# Designing a minibinder for a DUF4911 domain-containing protein

The target is a DUF4911 domain-containing protein from Desulfovibrionaceae.

Target sequence: MARKRRPRPCPPPPAQSGRTYVQIKPSDIAMFRFLLEAEDNLALFTIADRFRGVLLLRYSPHQEREFREFMAGLGKEMDIVFLPDPAVSA

Starting binder sequence: MKRRKIKRITRRFKKYAKKYDSSEEFRKFAERFLKIVTKIFGDDDDDDIERLLKTIRNILEQFDIQ

Folding the sequences together gives this model.
């Protein structure tokens, strides 16, 4: 029986680790990073596309509510577009 | 918590300031940061937020020196 899946070398995957892609203005990337840093480990910040301003944010499921509240509040101060997760096809 | 978080943000502001050739652009960035932090966090009665704001303001004064 052929197995289509590849081995998973990742030991304990974060249980339902939260992740989202967002697009913001590239000039806002530094500000977003600094504001996220003020929240002390609320989420991990990765620049997925600097020219388009696409960021990957990963957060603990235990902090999902705080993360969503941070994003909602920040969305009132800058344009934030939530993008579909390309790894999780709809 | 707040002392480790403030120390880390202070270090990052100083590092970020080195990326600018002039303090004017960094000052505009920091002023916008203060405005946003006040709006997002300033509705809470949180002494840690006030300490963060004071720290950022102090960094701006050191950087501006003028």
């Amino acid at each position: 029986m052929a197995r289509k899946r590849r081995p998973r070398p990742c030991p304990p995957p974060p249980a339902q680790s939260g992740r989202t892609y967002v697009q913001i203005k590239p000039s806002d990337i530094a500000m977003f990073r600094f504001l996220l840093e003020a929240e002390d480990n609320l989420a991990l910040f990765t620049i997925a596309d600097r020219f388009r301003g696409v960021l990957l944010l990963r957060y603990s499921p235990h902090q999902e509510r705080e993360f969503r509240e941070f994003m909602a509040g920040l969305g009132k101060e800058m344009d934030i577009v939530f993008l579909p997760d390309p790894a999780v096809s709809a | 918590m707040k002392r480790r978080k403030i120390k880390r943000i202070t270090r990052r502001f100083k590092k970020y300031a080195k990326k600018y050739d002039s303090s004017e652009e960094f000052r505009k960035f920091a002023e916008r940061f203060l405005k946003i932090v006040t709006k997002i966090f300033g509705d809470d009665d949180d002494d840690d937020i006030e300490r963060l704001l004071k720290t950022i303001r102090n960094i701006l004064e050191q950087f501006d020196i003028q």

All structures and effects described here come from computation, and none is an experimental measurement.

## Round 1: I9→Y, F41→Y, K54→R

Replacing binder residues I9→Y, F41→Y and K54→R is predicted to leave binding about the same. In helix 1, I9 lies against target E37 and A38, while the larger Y9 meets F34 and A38. Loop residue F41 touches target E39, and its new hydroxyl allows a hydrogen bond there. Position 54 has no lasting contact either way. Binder R4 and K5 gain salt bridges to target D40 and E39, but the added polar contacts bring no net benefit, and the starting design stays.

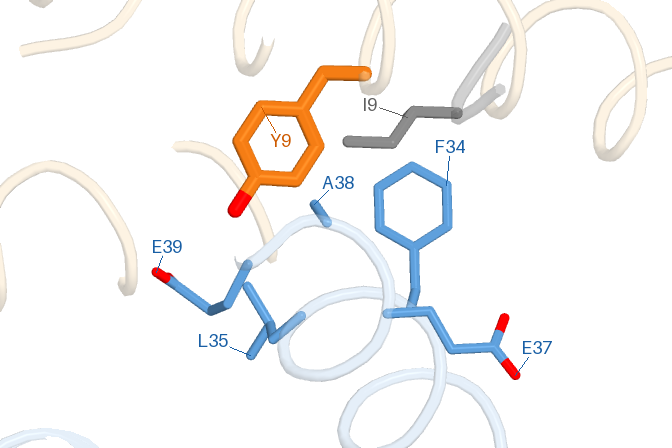
Binder I9→Y, with the old side chain in gray, the new one in orange and target F34, L35, E37, A38 and E39 in blue. The close-ups each come from a single predicted structure, whose polar contacts are dashed; the text goes by what most predictions agree on, which may be fewer bonds.

## Round 2: Y16→L, R32→N, T55→S

The combination Y16→L, R32→N and T55→S is predicted to impair binding. In the starting design, Y16 rests on target F34, and R32 in helix 2 lies along target M31 and forms a salt bridge with D28. T55 is away from the interface. The variant cannot be placed reliably, so its contacts are unknown. A short, neutral asparagine cannot supply the salt bridge, which is one plausible cost. The replacements are dropped.

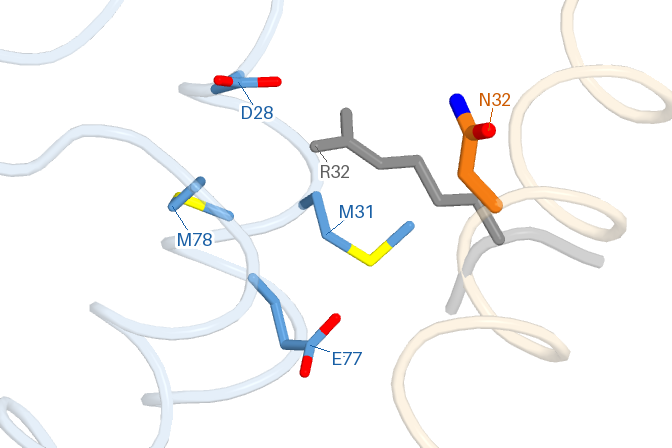
Binder R32→N near target D28, M31, E77 and M78.

## Round 3: R8→Y, Y16→R, F29→T, R32→D

With R8→Y, Y16→R, F29→T and R32→D, binding is predicted to diminish. R8 only grazes target N41, but Y16 covers target F34, and F29 spans A30, M31 and F34. No dependable complex emerges for the variant. Polar side chains probably suit this hydrophobic patch poorly, and D32 would bring a negative charge close to target D28. The starting design remains the best design so far.

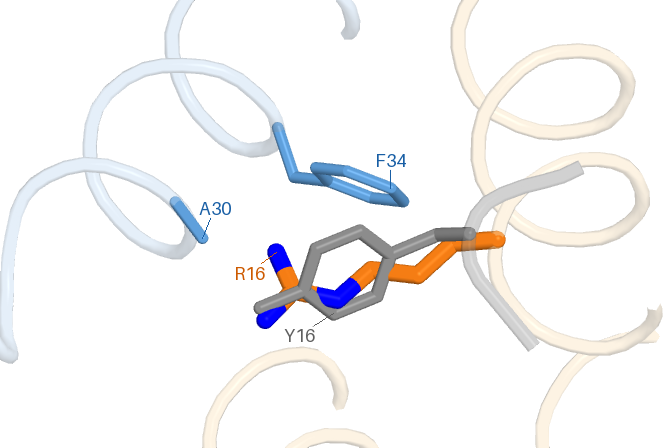
Binder Y16→R beside target A30 and F34, with the variant overlaid on the earlier design's pose.

## Round 4: K5→V, R12→M

Two replacements in helix 1, K5→V and R12→M, are predicted to improve binding. K5 touches target A38, E39 and D40 and hydrogen bonds to the A38 backbone. V5 keeps only the contacts with A38 and D40. R12 forms a salt bridge with target E37 but also sits near the like charge of target R33, whereas M12 stays against F34 and E37 without any charge. Binder I40 loses contact with target G73.

Nonpolar cover for F34 and A38, with relief from the repulsion, may outweigh the lost polar bonds. Both replacements carry forward.

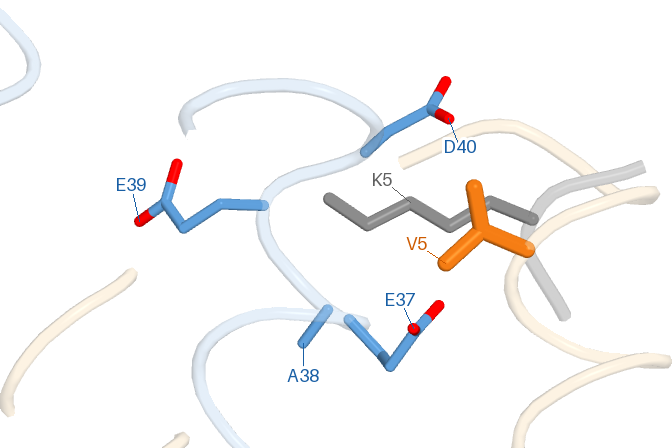
Binder K5→V next to target E37, A38, E39 and D40.

## Round 5: F33→L, G42→A, D48→A, E50→R

The set F33→L, G42→A, D48→A and E50→R is predicted to boost binding. Only position 33 contacts the target, where leucine keeps M31 and F34 but gives up L35. Helix 1 settles differently: I9 gains target F34, M12 gains A38, and V5 trades D40 for E39. Binder R8 loses a salt bridge to target E37, and Y16 loses contact with A30.

The smaller leucine may let helix 1 fit more closely. The other replacements make the binder less negative, which could also help at this acidic site. All four are kept, with no way to divide the credit.

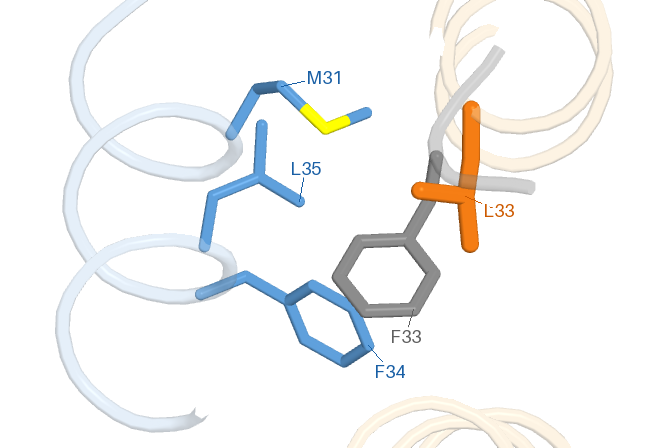
Binder F33→L among target M31, F34 and L35.

## Round 6: R4→N, F29→Y, R32→S, I36→F

Together, R4→N, F29→Y, R32→S and I36→F are predicted to impair binding severely. R4 has no persistent contact, but the others line the binding face of helix 2. R32 now links target D28 with the backbone of E77, and I36 sits against M31, L35 and E77. The variant's placement is uncertain. Serine cannot span the gap that arginine does, while F36 may crowd the site and Y29 adds a hydroxyl near a nonpolar patch. None is retained.

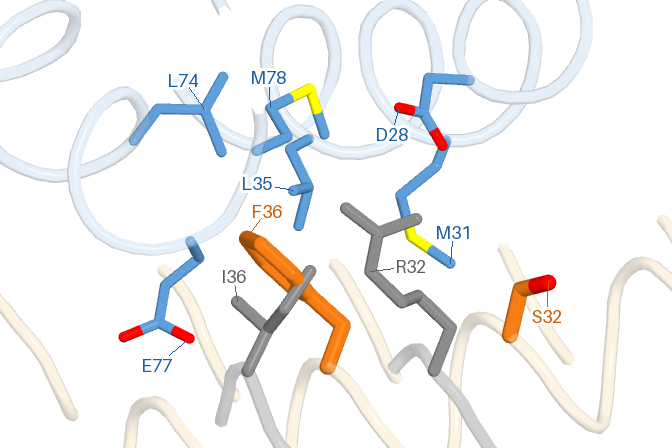
Binder I36→F and R32→S with target D28, M31, L35, L74, E77 and M78.

## Round 7: K2→E, R4→A, F29→A, I36→V

K2→E, R4→A, F29→A and I36→V are predicted to diminish binding sharply. K2 just brushes target E39, whereas F29 and I36 both cover target M31. No reliable binding mode is found after the change. Shrinking both hydrophobic side chains probably leaves gaps, and the other replacements make the binder's N-terminus less positive near target E39 and D40. The round 5 design stands.

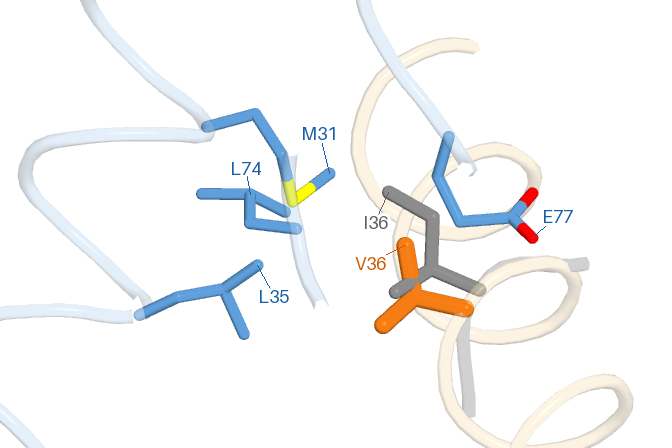
Binder I36→V near target M31, L35, L74 and E77, with the variant superimposed on the earlier design's pose.

## Round 8: I9→Q, K39→R

The pair I9→Q and K39→R is predicted to impair binding greatly. I9 fits against target F34 and A38, and K39 lies alongside target E77. The modelled complex is too uncertain to give new contacts. Glutamine puts a polar amide on a nonpolar surface, which seems the likelier problem, although the bulkier charged group of arginine may also matter. Both are discarded.

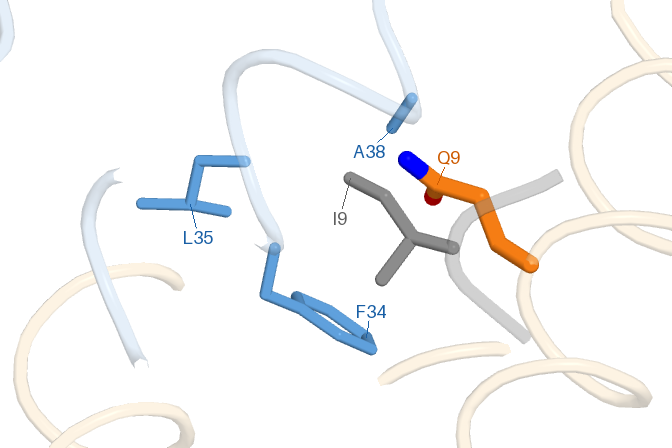
Binder I9→Q by target F34, L35 and A38, with the variant laid over the earlier design's pose.

## Round 9: R4→E, V5→A, R8→V, L33→F

Introducing R4→E, V5→A, R8→V and L33→F is predicted to diminish binding. The binder shifts on the target. A5 touches target D40 in place of A38 and E39, and V8 touches E37, giving up the arginine's contact with A38 and salt bridge to D40. Position 4 remains out of contact. F33 regains target L35, but I9 leaves F34 and M12 leaves A38, reversing gains from round 5. Helix 1 appears less well seated, and the best design so far is unchanged.

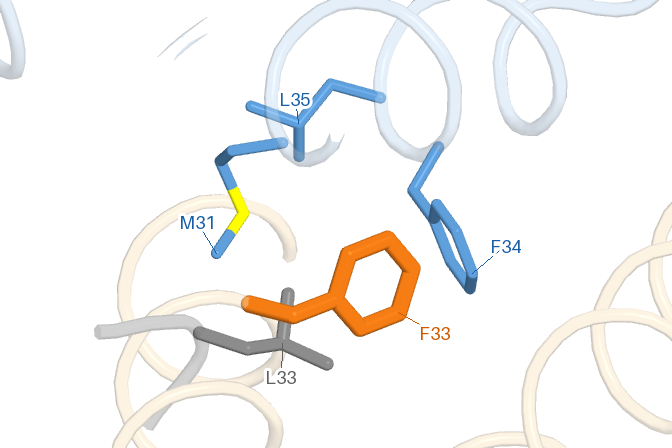
Binder L33→F with target M31, F34 and L35.

## Round 10: M12→Q, F13→Y, K39→I

M12→Q, F13→Y and K39→I are predicted to impair binding heavily. M12 covers target F34, E37 and A38, F13 also meets F34, and K39 adjoins E77. The variant has no trustworthy docked position. The first two replacements add polarity around F34, and the third removes a positive charge beside a glutamate, so any of them could contribute. They are not carried forward.

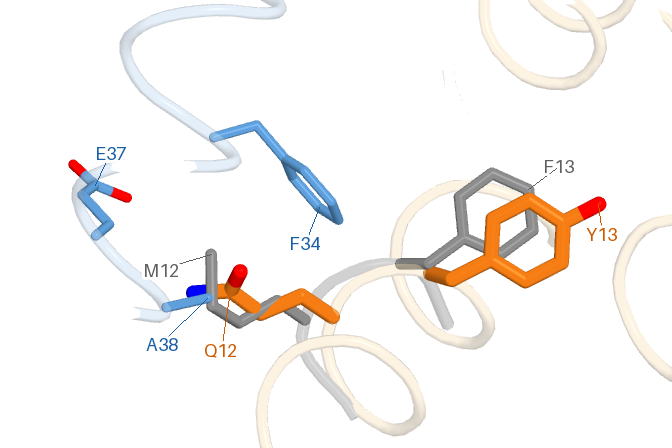
Binder M12→Q and F13→Y around target F34, E37 and A38.

## Round 11: M12→F, Y16→K, K39→R

After M12→F, Y16→K and K39→R, binding is predicted to diminish markedly. M12 and Y16 both lean on target F34, and again the new contacts cannot be established. A rigid ring may fit position 12 less well than flexible methionine, and K16 brings a charge to the hydrophobic patch. K39→R also appears in round 8, but neither round isolates it. The round 5 design stays in place.

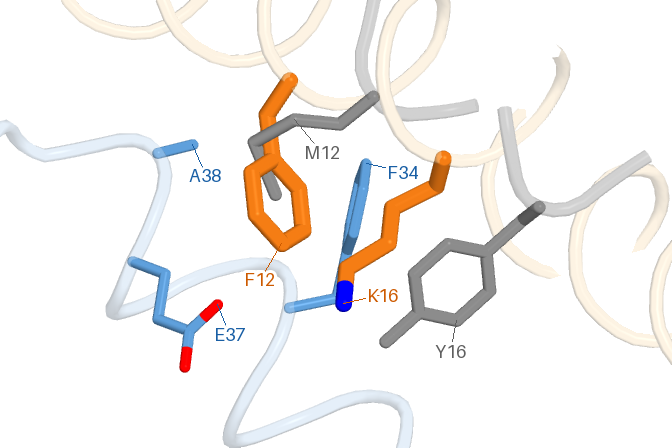
Binder M12→F and Y16→K near target F34, E37 and A38.

## Round 12: Y16→L, I40→Q, R57→E

Making Y16→L, I40→Q and R57→E is predicted to improve binding. L16 preserves the contact with target F34. At the end of helix 2, I40 has no lasting contact, whereas Q40 hydrogen bonds to the backbone of target G73. Position 57 stays clear of the target, and binder I36 loses target L35.

The new hydrogen bond is a plausible source of the gain, since an amide can engage exposed backbone and isoleucine's side chain cannot. Leucine is evidently tolerated at 16, which suggests that the loss in round 2 arose from its companions. This becomes the best design so far.

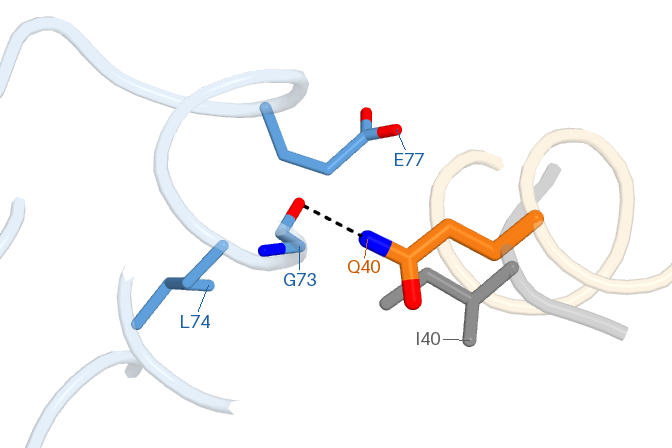
Binder I40→Q beside target G73, L74 and E77.

## Round 13: L16→E, L33→M

L16→E with L33→M is predicted to diminish binding drastically. E16 still touches target F34, and M33 still touches M31 and F34. Binder I36 gains target L35 and L74, while Q40 loses its bond to G73. Similar contacts can hide different chemistry: a carboxylate against F34 probably pays a cost for shedding water, although M33 may share the blame. Both leucines stay.

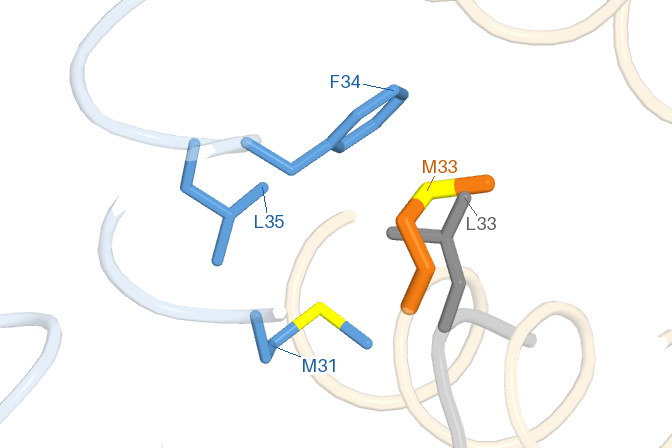
Binder L33→M against target M31, F34 and L35.

## Round 14: V5→H, I9→M, F29→M

The replacements V5→H, I9→M and F29→M are predicted to impair binding substantially. H5 keeps target A38 and E39, reaches D40 and hydrogen bonds to the A38 backbone. Both methionines keep the partners of the residues they replace. Farther along helix 2, K39 loses target E77 and Q40 loses its bond to G73. The contacts only partly explain so large a drop, and the flexible methionines may hold the interface less firmly. The round 12 design is retained.

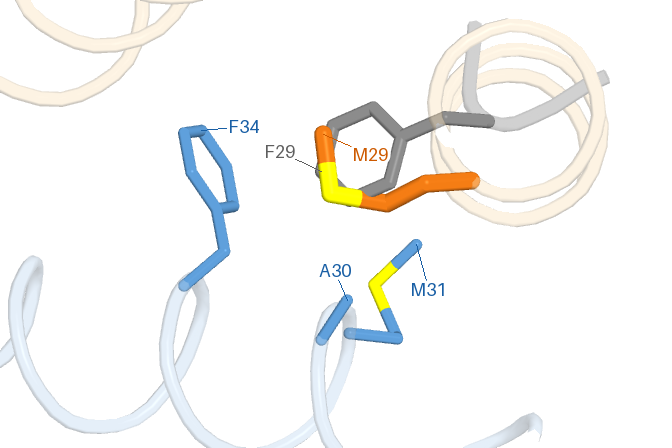
Binder F29→M over target A30, M31 and F34.

## Round 15: K35→R, T38→N, I59→F

K35→R, T38→N and I59→F are predicted to boost binding. Binder positions 35 and 38 are in helix 2 and position 59 is in helix 3, and none contacts the target consistently before or after. The contacts therefore do not explain the gain, though an effect on the binder's own fold is possible. All three carry forward.

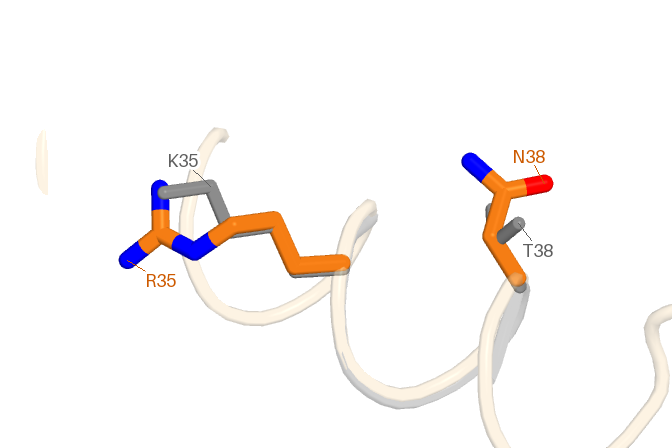
Binder K35→R and T38→N, with no target residue near enough to be drawn.

## Round 16: I9→Q, F41→Y, L60→I

Combining I9→Q, F41→Y and L60→I is predicted to diminish binding steeply. Q9 occupies the isoleucine's place against target F34 and A38, and positions 41 and 60 stay off the target. Binder F13 gains contact with F34, but R4 loses a salt bridge to target D40 and Q40 loses its bond to G73. As in round 8, glutamine seems a poor match for this nonpolar spot, though it is never tested alone. The replacements are dropped.

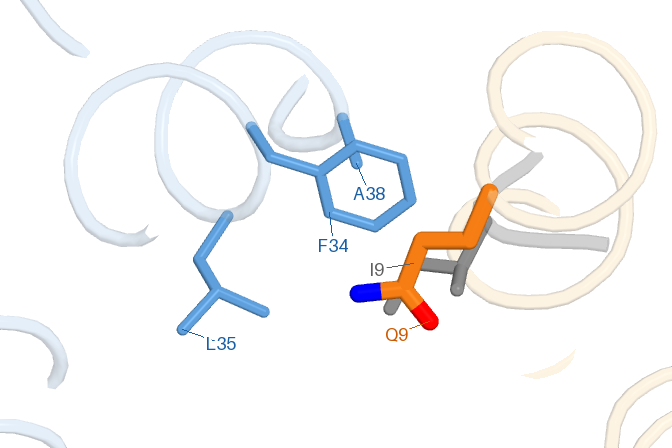
Binder I9→Q facing target F34, L35 and A38.

## The final design

The best design overall comes from round 15 and combines the replacements of rounds 4, 5, 12 and 15. It is predicted to bind far better than the starting design, with a confidently modelled interface.

Final binder sequence: MKRRVIKRITRMFKKLAKKYDSSEEFRKFAERLLRIVNKQFADDDDDAIRRLLKTIENFLEQFDIQ

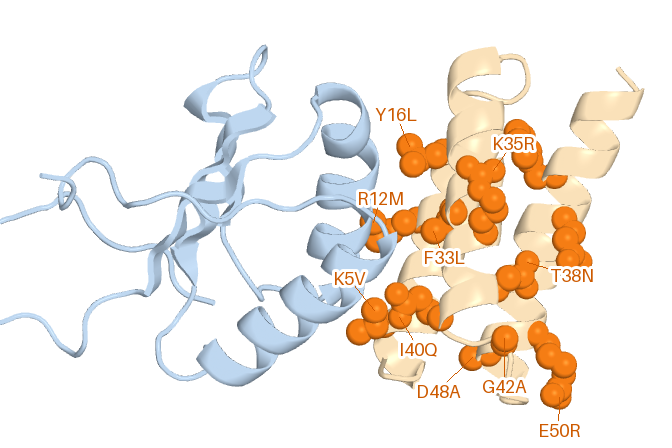
The final complex, with the target in pale blue, the binder in pale orange and side chains that differ from the start as orange spheres.

## What this target wants from a binder

The predictions favor a hydrophobic center over target A30, M31, F34 and A38. Binder helix 1 supplies V5, I9, M12 and L16, and helix 2 supplies F29, L33 and I36. Most are medium-sized, nonaromatic side chains, while every variant that replaces the ring of F29 fares worse.

Around that center, the predictions favor positive charges and hydrogen bond donors. Binder R4 and R8 pair with target D40, R32 with D28, and K39 with E77. Q40 bonds to target E77 and the backbone of G73.

The models suggest avoiding glutamine at binder positions 9 and 12, charges at 16, short side chains at 32 and changes of size at 36. Extra contacts do not guarantee stronger predicted binding. Because every round combines replacements, these preferences are inferred from patterns and remain unproven for any single residue.